Mutants of a minibinder against a DUF4276 family protein

The target was a DUF4276 family protein from Pseudomonadota, with this sequence: MVKVGFIVEGETEKIIIQSSKFRNFLQNYGYELLDPVIDATGGGNLLPKNIQQYIDRIQINQPDKIFVLTDLENDTSSETLRKRISHPDIEVVFIAVKAIEAWFLADTQAMVKFLRTDDFIEQFPEQTPDKPWDRIKEIINQLNVRGAGSKVILAKRMIKHYEFSIENSANHPHCPSAKEFIDYFRE

The starting design, a 63-residue minibinder, had this sequence: GPTEEELNAEVSRLLDVLFDAQGPAIQDALDAIDAFLDTLDPAQRQYYGSLIADFVEAKRPQQ

All structures and binding outcomes here were predicted computationally, and none was measured in an experiment.

The Ser50→Glu substitution in binder helix 3 was predicted to be about neutral for affinity. Ser50 had rested against target Arg146, whereas the glutamate only grazed it, so the opposite charges apparently gained little from each other. Next door, binder Leu51 lost contact with target Gly147 and picked up Ile153. The starting design remained the baseline, meaning the best design so far and the parent of the next mutant.

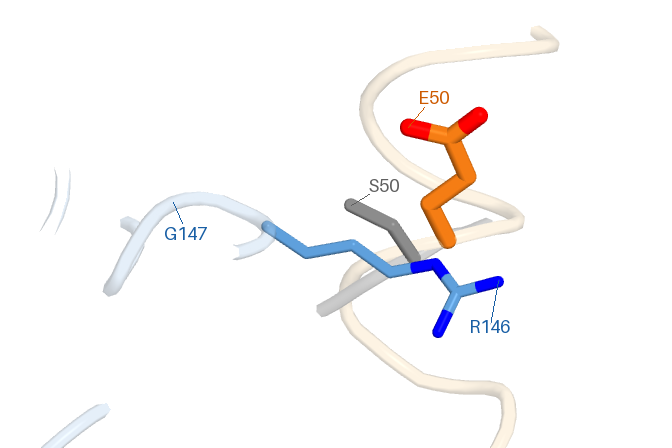
Ser50→Glu near target Arg146 and Gly147, with the old side chain in gray, the new one in orange and target residues in blue. Only one of the repeated predictions is pictured each time, with dashes for its possible hydrogen bonds; the text goes by what most predictions agree on, which may be fewer bonds.

Asp16→Gln, in binder helix 1, likely disfavored complex formation, and by a wide margin. Asp16 had formed a salt bridge with target Lys156, and with glutamine there the binder could not be placed reliably on the target. An amide can still form hydrogen bonds, but glutamine is uncharged and longer than aspartate, and either difference could have spoiled the pairing. Asp16 was kept.

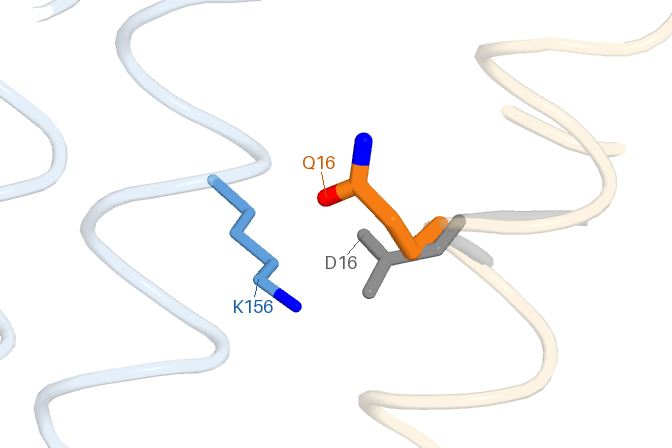
Asp16→Gln shown with target Lys156.

With Leu51→Gln, the binder may well have bound the target far less avidly. In helix 3, Leu51 had lain against the target loop of Gly147, Ala148 and Gly149, while its backbone accepted a hydrogen bond from target Arg157. The mutant had no convincing bound arrangement. This loop has no polar side chains, so a partly buried amide may have given up water without finding new partners. The mutation was dropped.

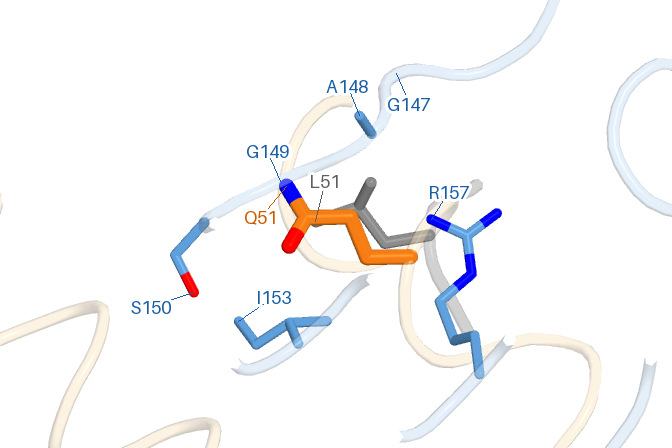
Leu51→Gln beside target Gly147, Ala148, Gly149, Ile153 and Arg157.

Carrying Leu51→Ile, the design was probably a stronger binder than the baseline. Isoleucine packed against target Gly147 and Arg157, giving up leucine's contacts with Ala148 and Gly149 and the backbone hydrogen bond. Binder Phe55 also lost its contact with target Lys160. These changes did not obviously explain a gain, though a nonpolar side chain branched closer to the backbone may have fitted the space better. This mutant became the baseline.

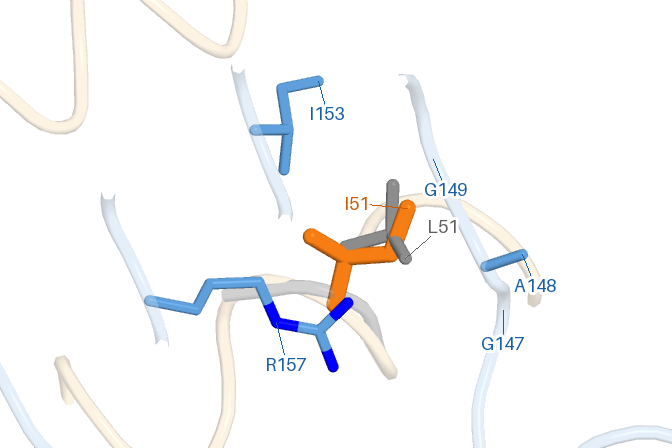
Leu51→Ile among target Gly147, Ala148, Gly149, Ile153 and Arg157.

The model indicated that Asp54→Asn greatly weakened the interface. From binder helix 3, Asp54 had made salt bridges with target Arg116 and Arg146, sat against His161 and Tyr162, and formed a hydrogen bond with that tyrosine. The asparagine mutant gave no trustworthy complex. Because asparagine has nearly the same size and shape as aspartate, the missing negative charge was the likeliest cause. The baseline stayed as it was.

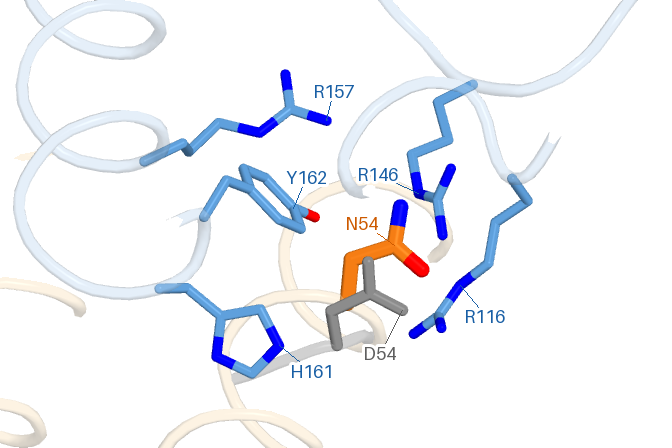
Asp54→Asn laid onto the earlier design's pose, with target Arg116, Arg146, His161 and Tyr162.

The Ser12→Tyr substitution sharply reduced predicted affinity for the target. Ser12, in binder helix 1, had been hydrogen-bonded to target Lys156, and the prediction did not settle on a binding mode for the mutant. Tyrosine also has a hydroxyl, but carries it at the far end of a large ring, which probably could not be accommodated so close to the target helix. Serine was retained.

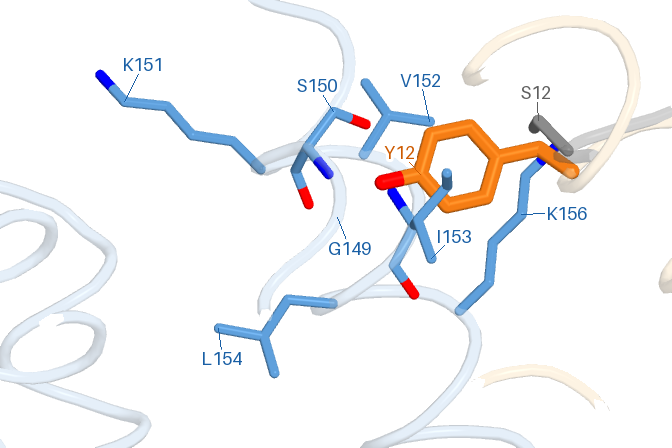
Ser12→Tyr superimposed on the earlier design's pose, with target residues including Val152, Ile153 and Lys156.

Asp54→Gln likely made complex formation much less favorable. The binder's aspartate had paired with target Arg116 and Arg146 and engaged His161 and Tyr162, while the glutamine mutant was placed too uncertainly for its contacts to be read. A longer amide thus failed as the shorter one had, which supported the idea that these arginines needed a charged partner. The mutation was not carried forward.

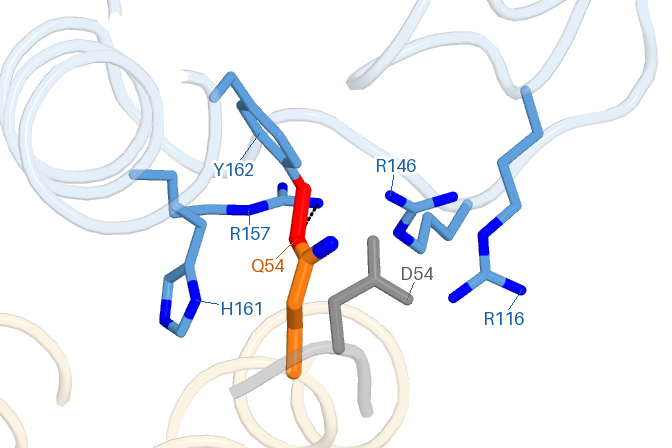
Asp54→Gln facing target Arg116, Arg146, His161 and Tyr162.

With Phe55→Asp, the binder may well have held the target about as tightly as before. The ring, on helix 3, had leaned on target Arg157 and His161. Aspartate left Arg157 but stayed against His161 and formed a hydrogen bond to it, while binder Asp54 lost its own contact with that histidine. A polar interaction in these basic surroundings may have offset the lost packing. With no clear gain, Phe55 stayed.

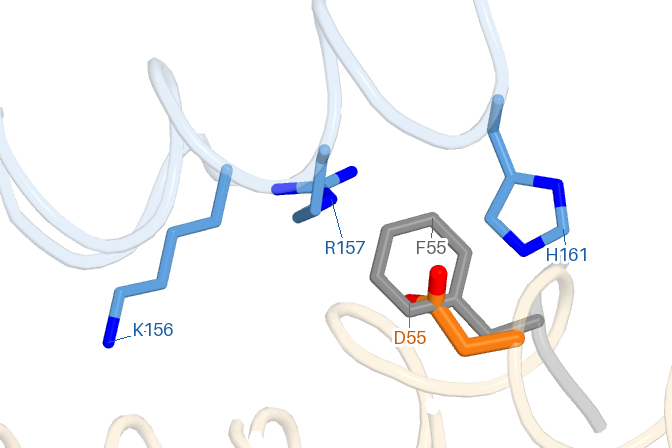
Phe55→Asp next to target Lys156, Arg157 and His161.

Carrying Asn8→Asp, the design was probably a weaker binder than the baseline. At this position in binder helix 1, both side chains lay against target Ser150 and Ile153, so the contacts did not account for the loss. One possibility was that a carboxylate paid more than an amide to shed water beside the isoleucine, with no salt bridge in return. Asn8 was kept.

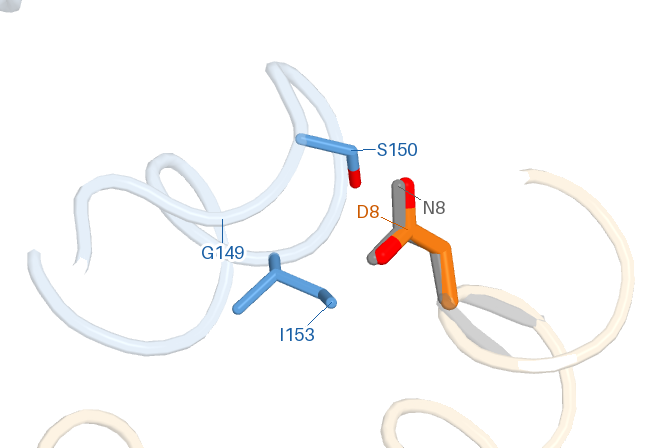
Asn8→Asp alongside target Gly149, Ser150 and Ile153.

According to the model, Tyr47→Val severely weakened the interface. Tyr47 had reached from binder helix 3 to cover target Gly147 and form a hydrogen bond with the backbone of Gly149. No dependable docking emerged with valine. Glycines leave a loop's backbone open to a flat ring and its hydroxyl, and a short aliphatic side chain presumably could replace neither. The mutant was set aside.

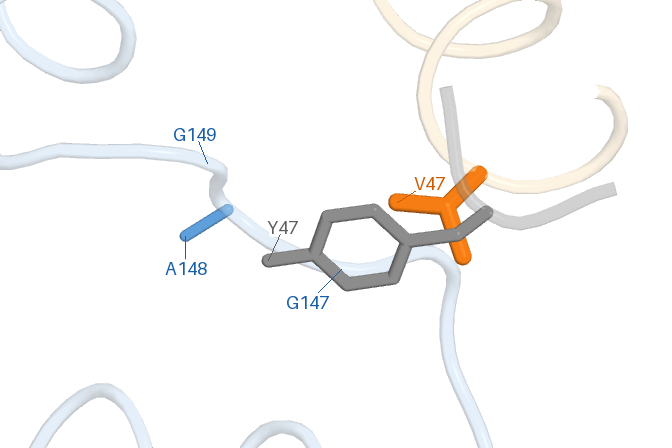
Tyr47→Val at target Gly147, Ala148 and Gly149.

The Asp16→Leu substitution caused a large drop in predicted affinity. In the baseline, binder Asp16 both packed against target Lys156 and formed a salt bridge with it; with leucine, the binder's position on the target became uncertain. Leucine branches at the same point as aspartate but is nonpolar, which suggested that packing along the lysine could not stand in for the charge pair. The baseline was unchanged.

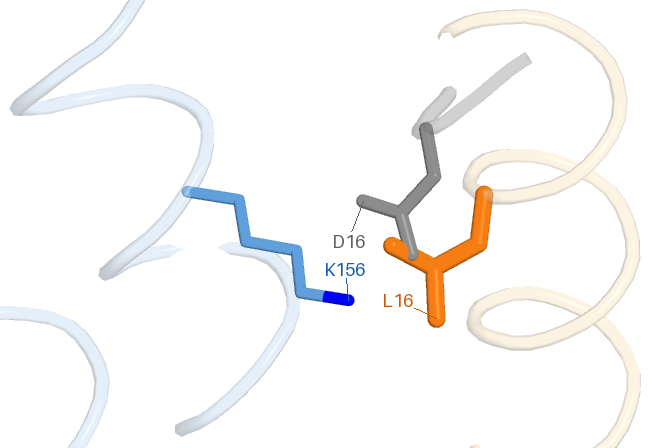
Asp16→Leu opposite target Lys156.

Asp54→Ser likely worked strongly against complex formation. In place of the aspartate's network with target Arg116, Arg146, His161 and Tyr162, the prediction offered no well-defined interface. Serine is small and can form hydrogen bonds, so crowding was an unlikely explanation. What it shared with asparagine and glutamine at this binder position was the absence of charge, and Asp54 again remained.

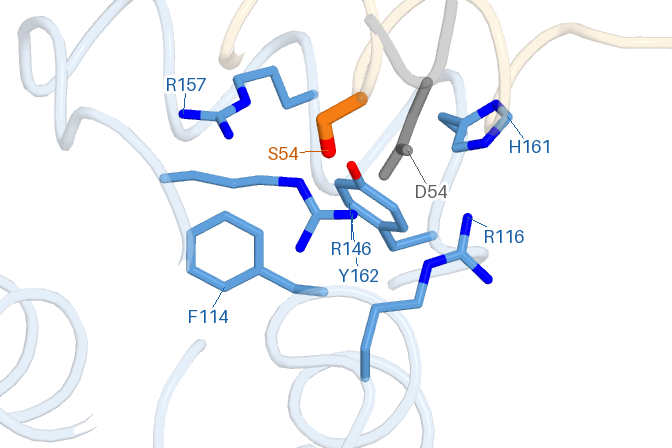
Asp54→Ser overlaid on the earlier design's pose, with target Phe114, Arg116, Arg146, His161 and Tyr162.

With Asp16→Glu, the binder was expected to bind the target much less avidly. Glutamate preserved the salt bridge to target Lys156 but lost the packing that aspartate had made against the same residue. That was a small visible change for so large an effect. Charge alone was evidently insufficient, and the extra methylene may have upset the spacing between binder helix 1 and the target. The mutation was discarded.

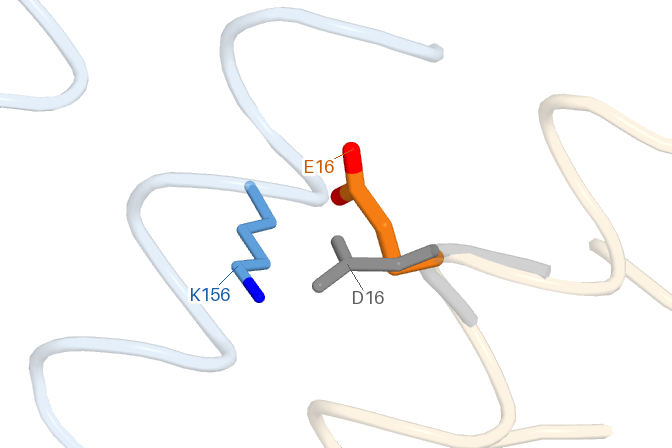
Asp16→Glu with target Lys156.

Carrying Tyr47→Arg, the design was probably a far weaker binder than the baseline. Arginine found no lasting partner on the target, so the tyrosine's contact with Gly147 and hydrogen bond to the Gly149 backbone went unreplaced, although binder Phe55 regained target Lys160. As with valine, loss of the phenol ring was a plausible cause, and a positive charge may also have suited this basic surface poorly. Tyr47 was retained.

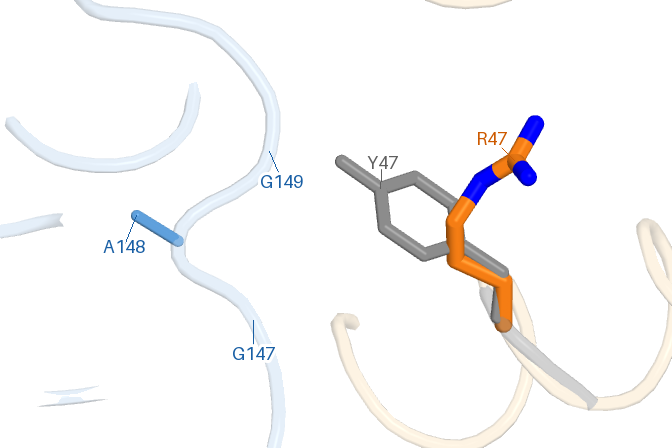
Tyr47→Arg near target Gly147, Ala148 and Gly149.

The model suggested that Leu15→Trp weakened the interface. Leu15, in binder helix 1, had only brushed target Ile153, whereas tryptophan spread across Lys156, Arg157, Lys160 and His161. Binder Phe55 meanwhile exchanged target Arg157 for Lys160. The broader contact did not help, perhaps because the bulky indole intruded on a patch that Phe55 already occupied or shielded charged groups from water. The mutant was not taken further.

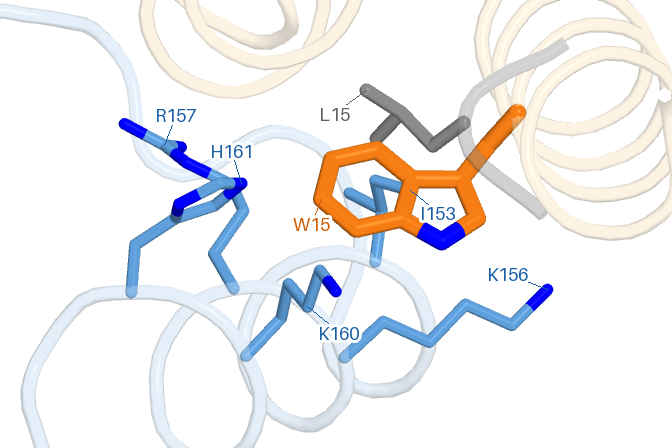
Leu15→Trp among target Ile153, Lys156, Arg157, Lys160 and His161.

The Leu15→Val substitution reduced computed affinity for the target. Leucine's glancing contact with target Ile153 gave way to a similarly faint one with Lys156. Binder Ile51 came off target Arg157, and binder Phe55 gained Lys156. Since a larger and a smaller residue both altered the contacts of helix 3, Leu15 may have mattered mainly by positioning its neighbors. It stayed in the baseline.

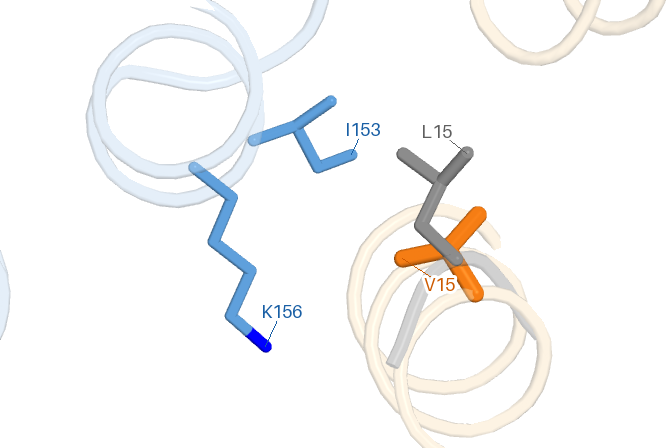
Leu15→Val beside target Ile153 and Lys156.

Phe19→Tyr likely favored complex formation. The new ring, in binder helix 1, lay against target Lys160 as the old one had, and binder Phe55 added contacts with target Lys156 and Lys160. No hydrogen bond to the target appeared for the hydroxyl. The benefit may have come from closer packing nearby, or from a more polar ring edge beside the charged lysine. Tyr19 joined Ile51 in the new baseline.

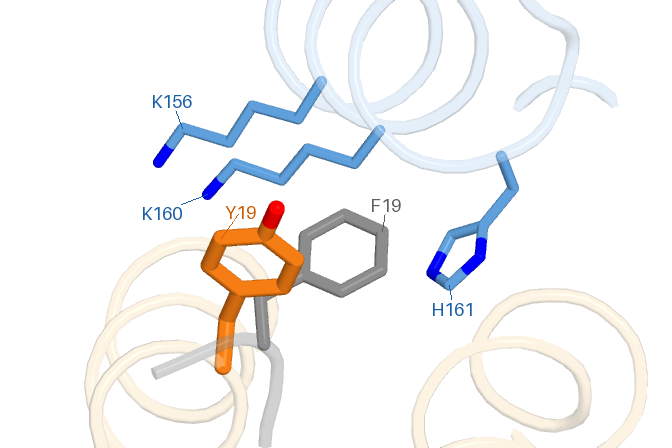
Phe19→Tyr with target Lys156, Lys160 and His161.

With Ser50→Glu added to this baseline, the binder may well have bound the target more avidly. Here binder Ser50 scarcely reached target Arg146, and the longer glutamate packed against it. Opposite charges may have helped, although no salt bridge was seen. The same mutation had been about neutral in the starting design, so its value seemed to depend on Ile51, Tyr19 or both. Glu50 was kept.

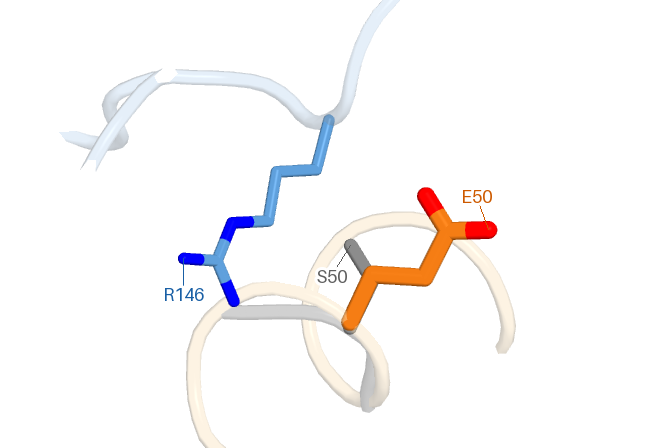
Ser50→Glu next to target Arg146.

The best design overall combined Phe19→Tyr, Ser50→Glu and Leu51→Ile. It was predicted to bind far better than the starting design, and its interface was modelled with confidence.

Its sequence was: GPTEEELNAEVSRLLDVLYDAQGPAIQDALDAIDAFLDTLDPAQRQYYGEIIADFVEAKRPQQ

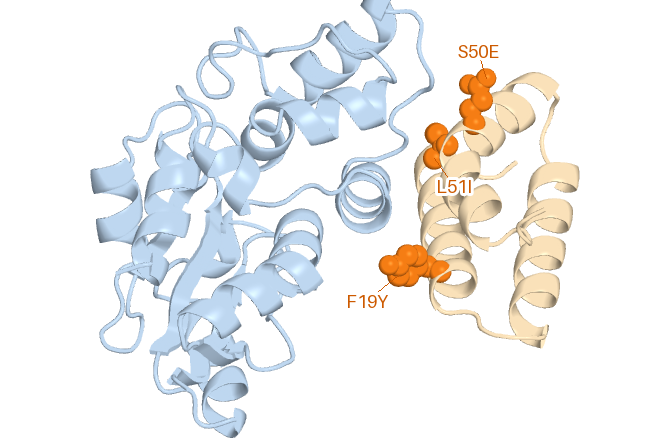
The whole final complex, with the target in pale blue, the binder in pale orange and the side chains that differ from the start as orange spheres.

Taken together, the predictions favored a binder that met this basic surface with precisely placed acids. Binder Asp54 paired with target Arg116 and Arg146 and formed a hydrogen bond to Tyr162, and none of the neutral replacements tried was tolerated. Binder Asp16, which bridged to target Lys156 and Lys160 in the final design, appeared to need both its charge and its short length. Glutamate at binder position 50 helped beside target Arg146, but only in the later background.

Around the acids, the predictions favored side chains that lay against the target's glycine-rich loop and its long basic residues. On helix 3, that meant tyrosine at 47 for target Gly147 and Gly149, and a nonpolar residue at 51, preferably isoleucine, for Gly147 and Arg157. Position 55 was more permissive, accepting aspartate about as well as phenylalanine. On helix 1, the preferred residues were tyrosine at 19 against target Lys160, a small serine at 12 bonded to Lys156, a neutral asparagine at 8 by Ser150 and Ile153, and leucine in a supporting role at 15. Binder Val11 also touched target Ile153 but was never varied.

The changes to avoid in the binder, on these predictions, were removing the charge at 16 or 54, lengthening the acid at 16, giving up the tyrosine at 47, and placing a polar amide at 51 or a large ring at 12. An acid at 8 and a larger or smaller residue at 15 carried lesser but still clear predicted costs.